Stepwise changes to a nanobody designed against a Saccharomonospora ATPase domain protein

The target is a histidine kinase/HSP90-like ATPase domain-containing protein from Saccharomonospora.

Target sequence: MSNRTVEVTVEADPLLVPVVRNVAADLAIRLDLQLDTIADLRLAVDETCGLLLARAATPTTLRTRFTLGDGTITARTELCCREGTALPDNGLGWHMLTALVRSVRCYHTCGAGGEKLAVIEFTTGDL

Starting nanobody, numbered sequentially along the chain: QVQLVESGGGLVRTGGSLRLSCAASGSSLSTYLVKWYRQAPGLQREWIATITPSGKANYASSVEGRFTGSRENEETVYLYLNNLEPEDTAVYYCEVRGGFFAPSYWGQGTQVTVSS

Co-folded model of the target and the binder:
């Protein structure tokens, strides 16, 4: 039972978020997820990218790794964030994201070059 | 271009119930995230509920357990207000948005008044 992954990297630019969203929707269709779940997923990707882009250290890239499970999609999105920026773990945007998906978390981590990354990871699917 | 109308407000006694509606004229809300807010006189607008395309909902702690959002058709989202208290007196608004980077649309509001 091996999971398949797809990774999308774009410049951290609001105009490129639809590329990430469209990959997510395509993967959800391939898993035969319900149309309502796909609508939630599209909104969750938008919200995730929006929360991260508000904190981006420009220039940077936005990278999403999608992991396909048994009827689930896990999306891990990361970018290099500005120093002193708090995690987006509260507020209206975060509350909306928690409603859209089955589970979600955020954290900071260290990139290969020592840069500070902000990460949002969510899992969703039918039911 | 989405035109929204909130309805269902009115005067009720403490402990009463109301059903608010957020309806789109000639448009589907099926892919929109729908949020409910309220604004009491002299206070800032307060977020109270979010209802997703799939019908999942989150609530502000001030209303959780008493208010329930639901989707019953493609053009209307409802907010059921139960166990109302005088502190729930406010104008209630819905906002819809098709995505983080998309424009949002608001209704004109519906008045809810809860008497002692």

All structures and outcomes below are computational predictions rather than measurements, and real binding may differ.

The first mutant carries P53->R in CDR2, and the modelled interaction gets much weaker. In the starting design, the proline rests against A39, D40 and L43 on a target helix. With arginine there, no reliable bound arrangement emerges, so new contacts cannot be described. Proline is compact and stiffens a loop, and a long, flexible side chain may simply not fit its place. The swap is dropped.

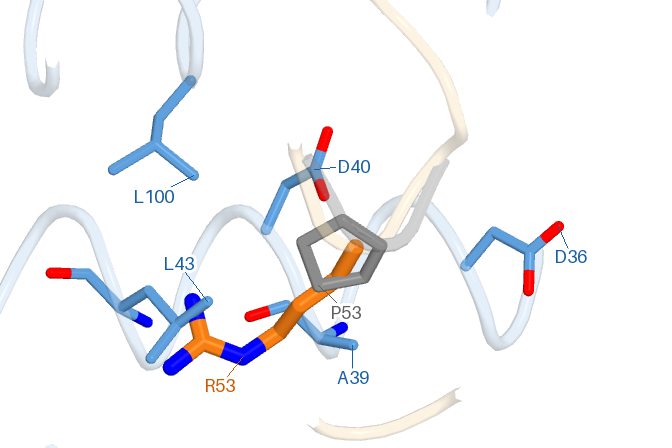
P53->R overlaid on the starting design's pose near target D36, A39, D40, L43 and L100, with the old side chain gray, the new one orange and target residues blue. The close-ups each come from a single predicted structure, whose polar contacts are dashed; the text goes by what most predictions agree on, which may be fewer bonds.

With K35->R, at the end of CDR1, the modelled interaction gets stronger. The lysine lies against target L92 and M96, whereas the arginine only grazes them. The positive charge is retained and no new bond appears, so the contacts leave the gain unexplained. This mutant becomes the working design.

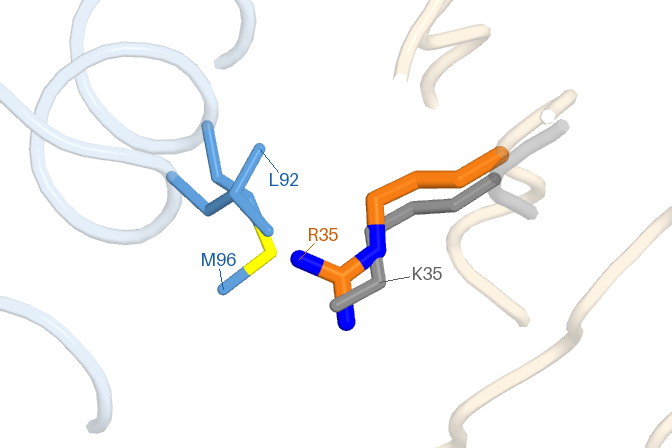
K35->R beside target L92 and M96.

The next mutant combines K56->R + R97->Y and strengthens the modelled interaction. In the working design, K56 of CDR2 hydrogen-bonds to the backbone of target L100 and touches L127. Arginine instead forms a salt bridge with target D40, hydrogen-bonds to the backbone of G125 and lies along A99, L100 and L127, although it also approaches the like charge of target R102.

In CDR3, R97 has no consistent partner, while tyrosine meets target L43 and M96 and hydrogen-bonds to E47. A ring tipped with a hydroxyl seems well matched to a hydrophobic patch with an acidic edge. Either swap could account for the gain, and both are carried forward.

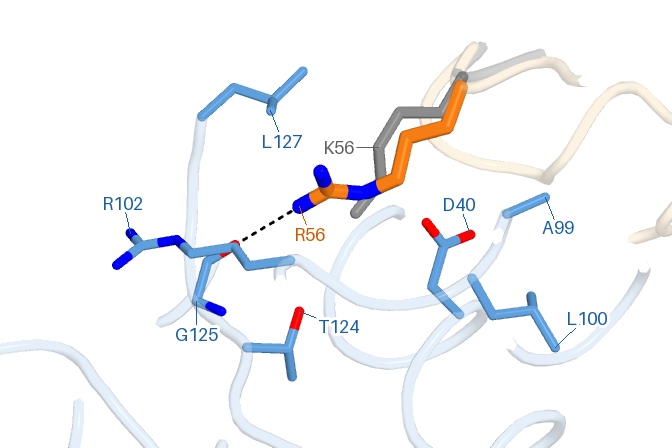
The K56->R swap among target D40, A99, L100, R102, G125 and L127.

P53->E makes the modelled interaction far weaker than that of the working design. Glutamate keeps the proline's contact with target A39 and makes a backbone hydrogen bond to D40, but it leaves L43 and brings its own negative charge close to D40. Nanobody R56 also loses its contact with target L100. Repulsion may contribute, but arginine is also poorly tolerated here, so loss of the proline's shape is the likelier shared cause. The proline stays.

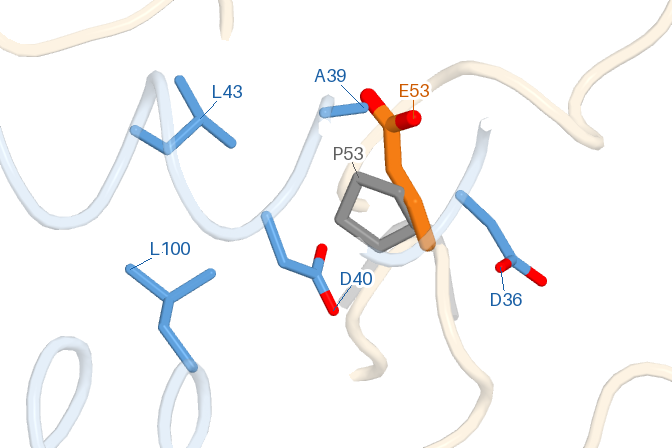
P53->E with target D36, A39, D40, L43 and L100.

For R56->P + F100->L, the modelled interaction is weaker. Of the arginine's many contacts, proline retains only the one with target L127, giving up both the D40 salt bridge and the bond to G125. In CDR3, F100 covers target P14, D46 and G50, while the smaller leucine touches V17 and D46 and makes a backbone hydrogen bond to D46. Two further hydrogen bonds disappear, from nanobody T52 to target D40 and from Y97 to E47. The depleted polar network is a plausible cause, though the two swaps cannot be judged separately. Neither is kept.

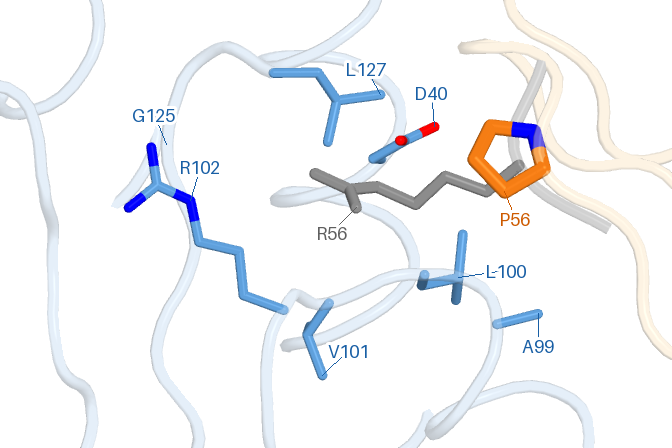
The R56->P swap near target D40, A99, L100, R102, G125 and L127.

Introducing P53->K greatly weakens the modelled interaction. Like glutamate, lysine touches target A39 and makes a backbone hydrogen bond to D40, but lacks the proline's contact with L43. Nanobody R56 loses its salt bridge with D40 and its hold on target L100, and Y97 parts from L43. Long side chains of either charge now fare badly here, which suggests that the size and rigidity of proline matter more than complementing the nearby acid. The working design is unchanged.

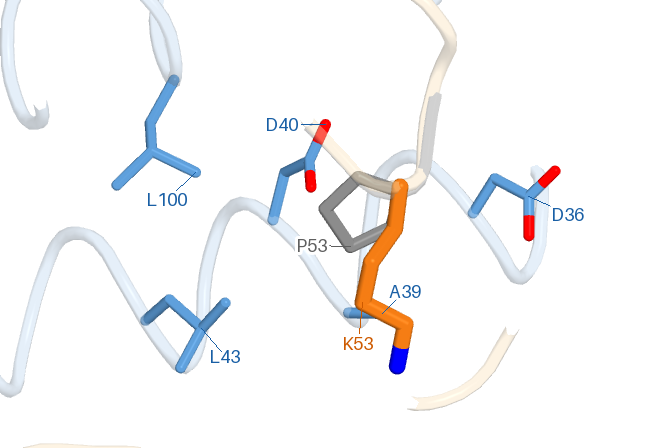
P53->K with target D36, A39, D40, L43 and L100.

T31->S, in CDR1, leaves the modelled interaction about the same. Threonine only brushes target A39, and serine is just as loosely associated with A39 and L43. The missing methyl group apparently matters little at this edge of the interface, and threonine is retained.

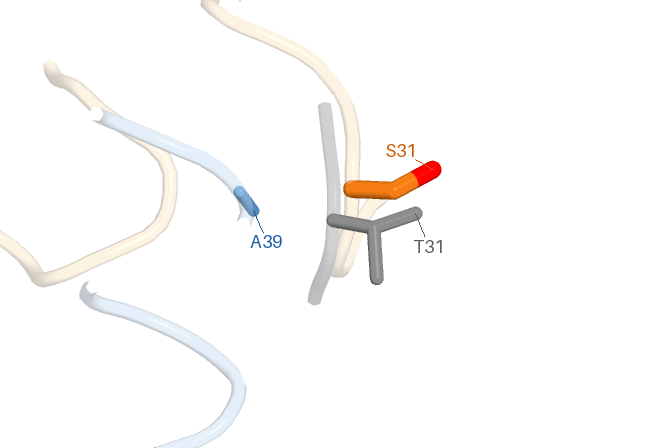
T31->S next to target A39.

The mutant L33->F, also in CDR1, has a much weaker modelled interaction. Leucine sits against target L43, M96 and L100, and phenylalanine touches all three and adds E47. Around it, however, nanobody R35 shifts from target L92 to M96, and both the T52 hydrogen bond and the R56 salt bridge to target D40 are lost. The larger ring probably acts as a wedge, gaining local contact while displacing CDR2 from its acidic partner. It is not adopted.

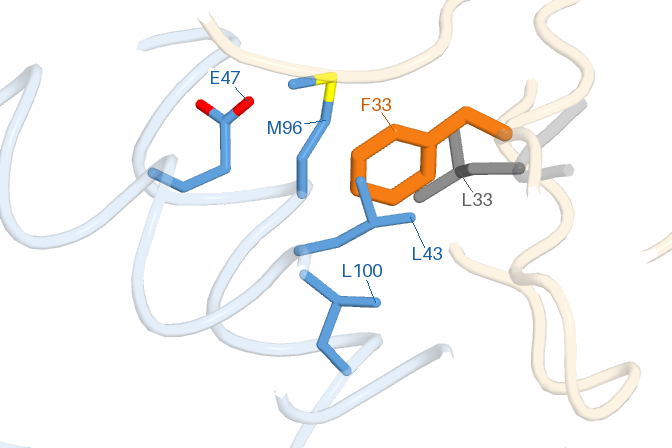
L33->F among target L43, E47, M96 and L100.

When T52->F is placed in CDR2, the modelled interaction gets much weaker. Threonine does two jobs, hydrogen-bonding to target D40 and fitting against A99 and L100. The phenylalanine mutant yields no dependable pose to inspect. Its ring cannot supply the hydroxyl bond and is probably too large for the space, so the working design keeps T52.

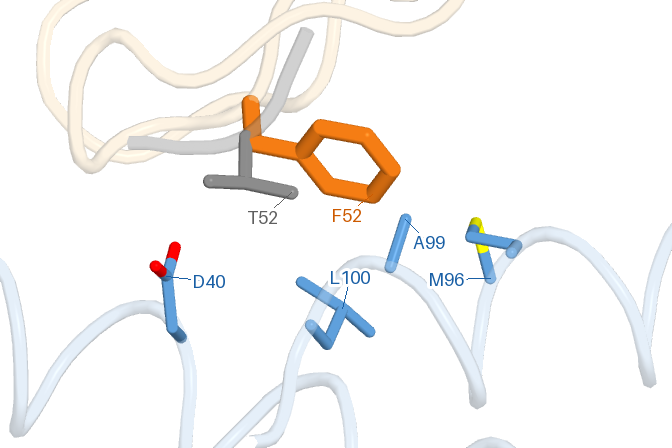
T52->F near target D40, M96, A99 and L100.

L33->A gives a stronger modelled interaction. Where leucine presses on target L43, M96 and L100, alanine makes only glancing contact with L43 and M96. Nanobody Y97 loses L43, but three contacts form elsewhere: T50 with target M96, F100 with target E47 and F101 with target D46. Together with the phenylalanine result, this suggests that bulk at position 33 holds the surfaces apart and that a small residue lets the surrounding loops settle. The alanine joins the working design.

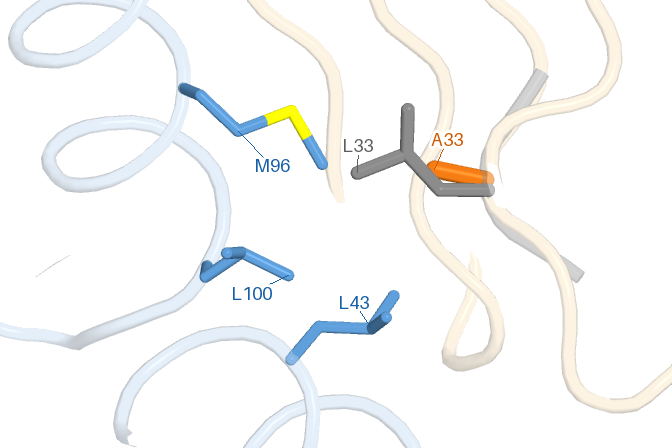
L33->A beside target L43, M96 and L100.

No appreciable change in the modelled interaction follows T50->L in CDR2. Threonine touches target M96, and leucine extends this to H95, while nanobody R35 also reaches M96. Against that, T52 loses its hydrogen bond to target D40, and R56 trades packing on target A99 and L100 for hydrogen bonds to their backbones. The gains and losses seem to cancel, and the swap is set aside.

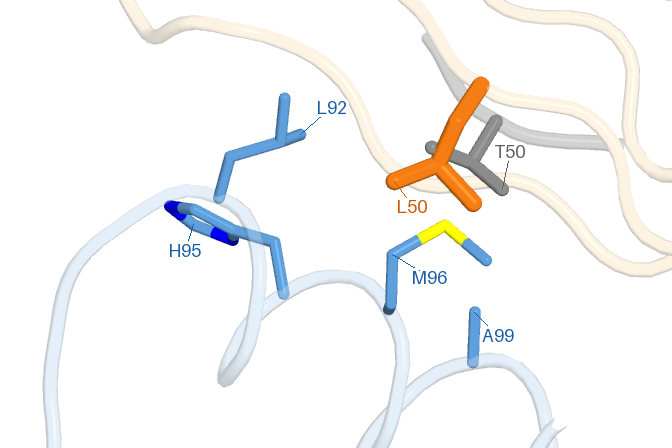
T50->L with target L92, H95, M96 and A99.

The modelled interaction is essentially unchanged by F100->W in CDR3. Phenylalanine lies across target D46, E47 and G50, where the glycine's lack of a side chain plausibly leaves room for a flat ring. Tryptophan covers the same residues and reaches L51, and nanobody Y97 gains packing against target E47. The extra surface brings no clear benefit, so phenylalanine remains.

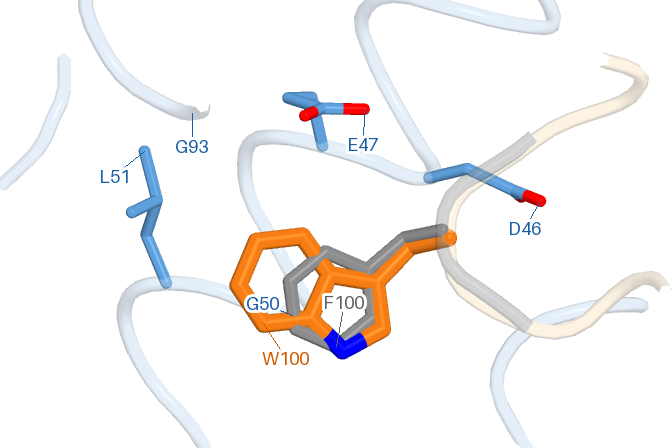
F100->W over target D46, E47, G50 and L51.

With T31->I, the modelled interaction holds about steady. Both the old and new side chains merely skim target A39 and L43. Serine, threonine and isoleucine behave alike despite their differing polarity, as would be expected of a position with so little contact. The working design again stays as it is.

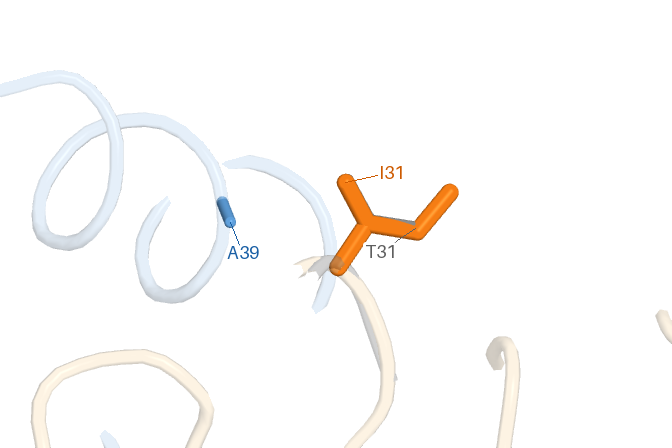
T31->I next to target A39.

R35->Y weakens the modelled interaction sharply. Arginine touches target L92 in the working design, and tyrosine touches both L92 and M96. Nanobody A33 also gains contact with M96 and Y97 with L43, while F101 loses target D46. These mostly added contacts do not account for so large a decline. Since lysine and arginine are both accommodated, the position may prefer a flexible, positive side chain to a rigid ring. Arginine is kept.

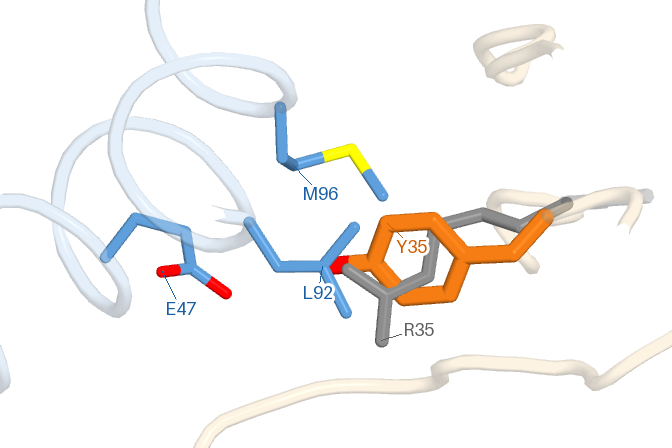
R35->Y near target E47, L92 and M96.

The CDR2 pair T52->L + S54->F produces a far weaker modelled interaction. Leucine keeps the threonine's contacts with target A99 and L100 and adds M96, but cannot replace its hydrogen bond to D40. S54 touches target D36 and bonds to D40 through both backbone and side chain, whereas phenylalanine only packs, against target L35, D36 and A39. Nanobody P53 comes away from A39 and D40, and R56 exchanges packing on A99 for a bond to its backbone. Neither swap is isolated, but together they remove three hydrogen bonds to D40, which the new hydrophobic contacts probably cannot make up for. The pair is discarded.

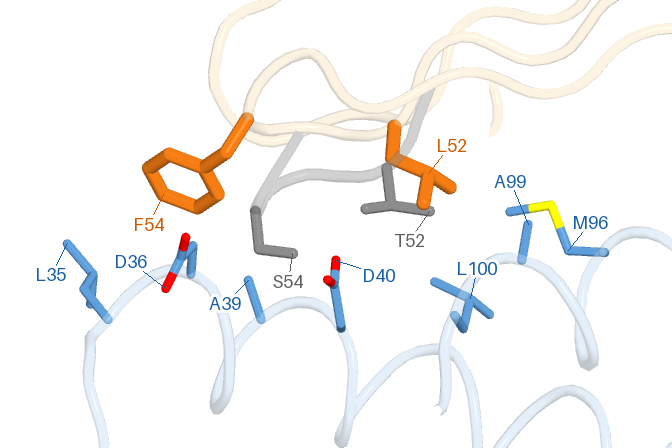
T52->L + S54->F among target L35, D36, A39, D40, M96, A99 and L100.

The best design overall is therefore the working design, carrying L33->A + K35->R + K56->R + R97->Y. Its interface is predicted with confidence, and its modelled interaction is much stronger than that of the starting nanobody.

Final sequence: QVQLVESGGGLVRTGGSLRLSCAASGSSLSTYAVRWYRQAPGLQREWIATITPSGRANYASSVEGRFTGSRENEETVYLYLNNLEPEDTAVYYCEVYGGFFAPSYWGQGTQVTVSS

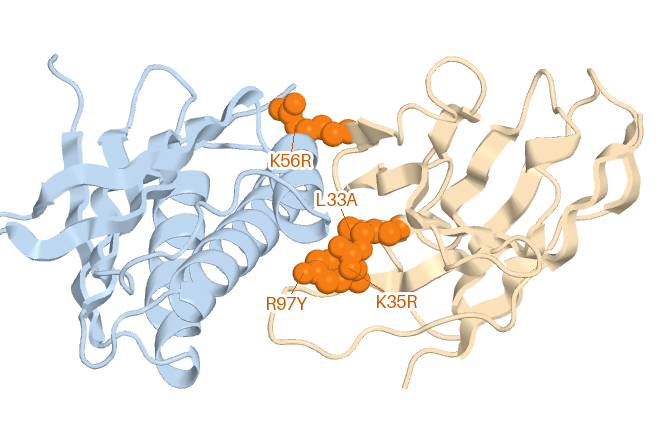
The final complex, with the target pale blue, the nanobody pale orange and side chains that differ from the start as orange spheres.

Against this target, the predictions favor a compact CDR2 gathered around target D40, with small hydroxyl-bearing residues at nanobody positions 52 and 54, proline at 53 and a long basic side chain at 56. Nanobody N58 adds hydrogen bonds to target T98 and the backbone of H95, while framework Y37 and W47 cover target L92, though these positions are not varied. In CDR3, Y97 links target E47 and M96, either phenylalanine or tryptophan serves at position 100, and F101 spreads over target P14, V17, D46, C49, G50 and L53.

In CDR1, the predictions favor a small residue at 33 and arginine at 35, with latitude at 31. They disfavor aromatic rings at 33, 35 and 52, long charged residues at 53, and bulky replacements that strip hydrogen bonds from target D40. Added contact alone does not make the modelled interaction stronger, and at position 33 it is the smallest side chain tried that serves best.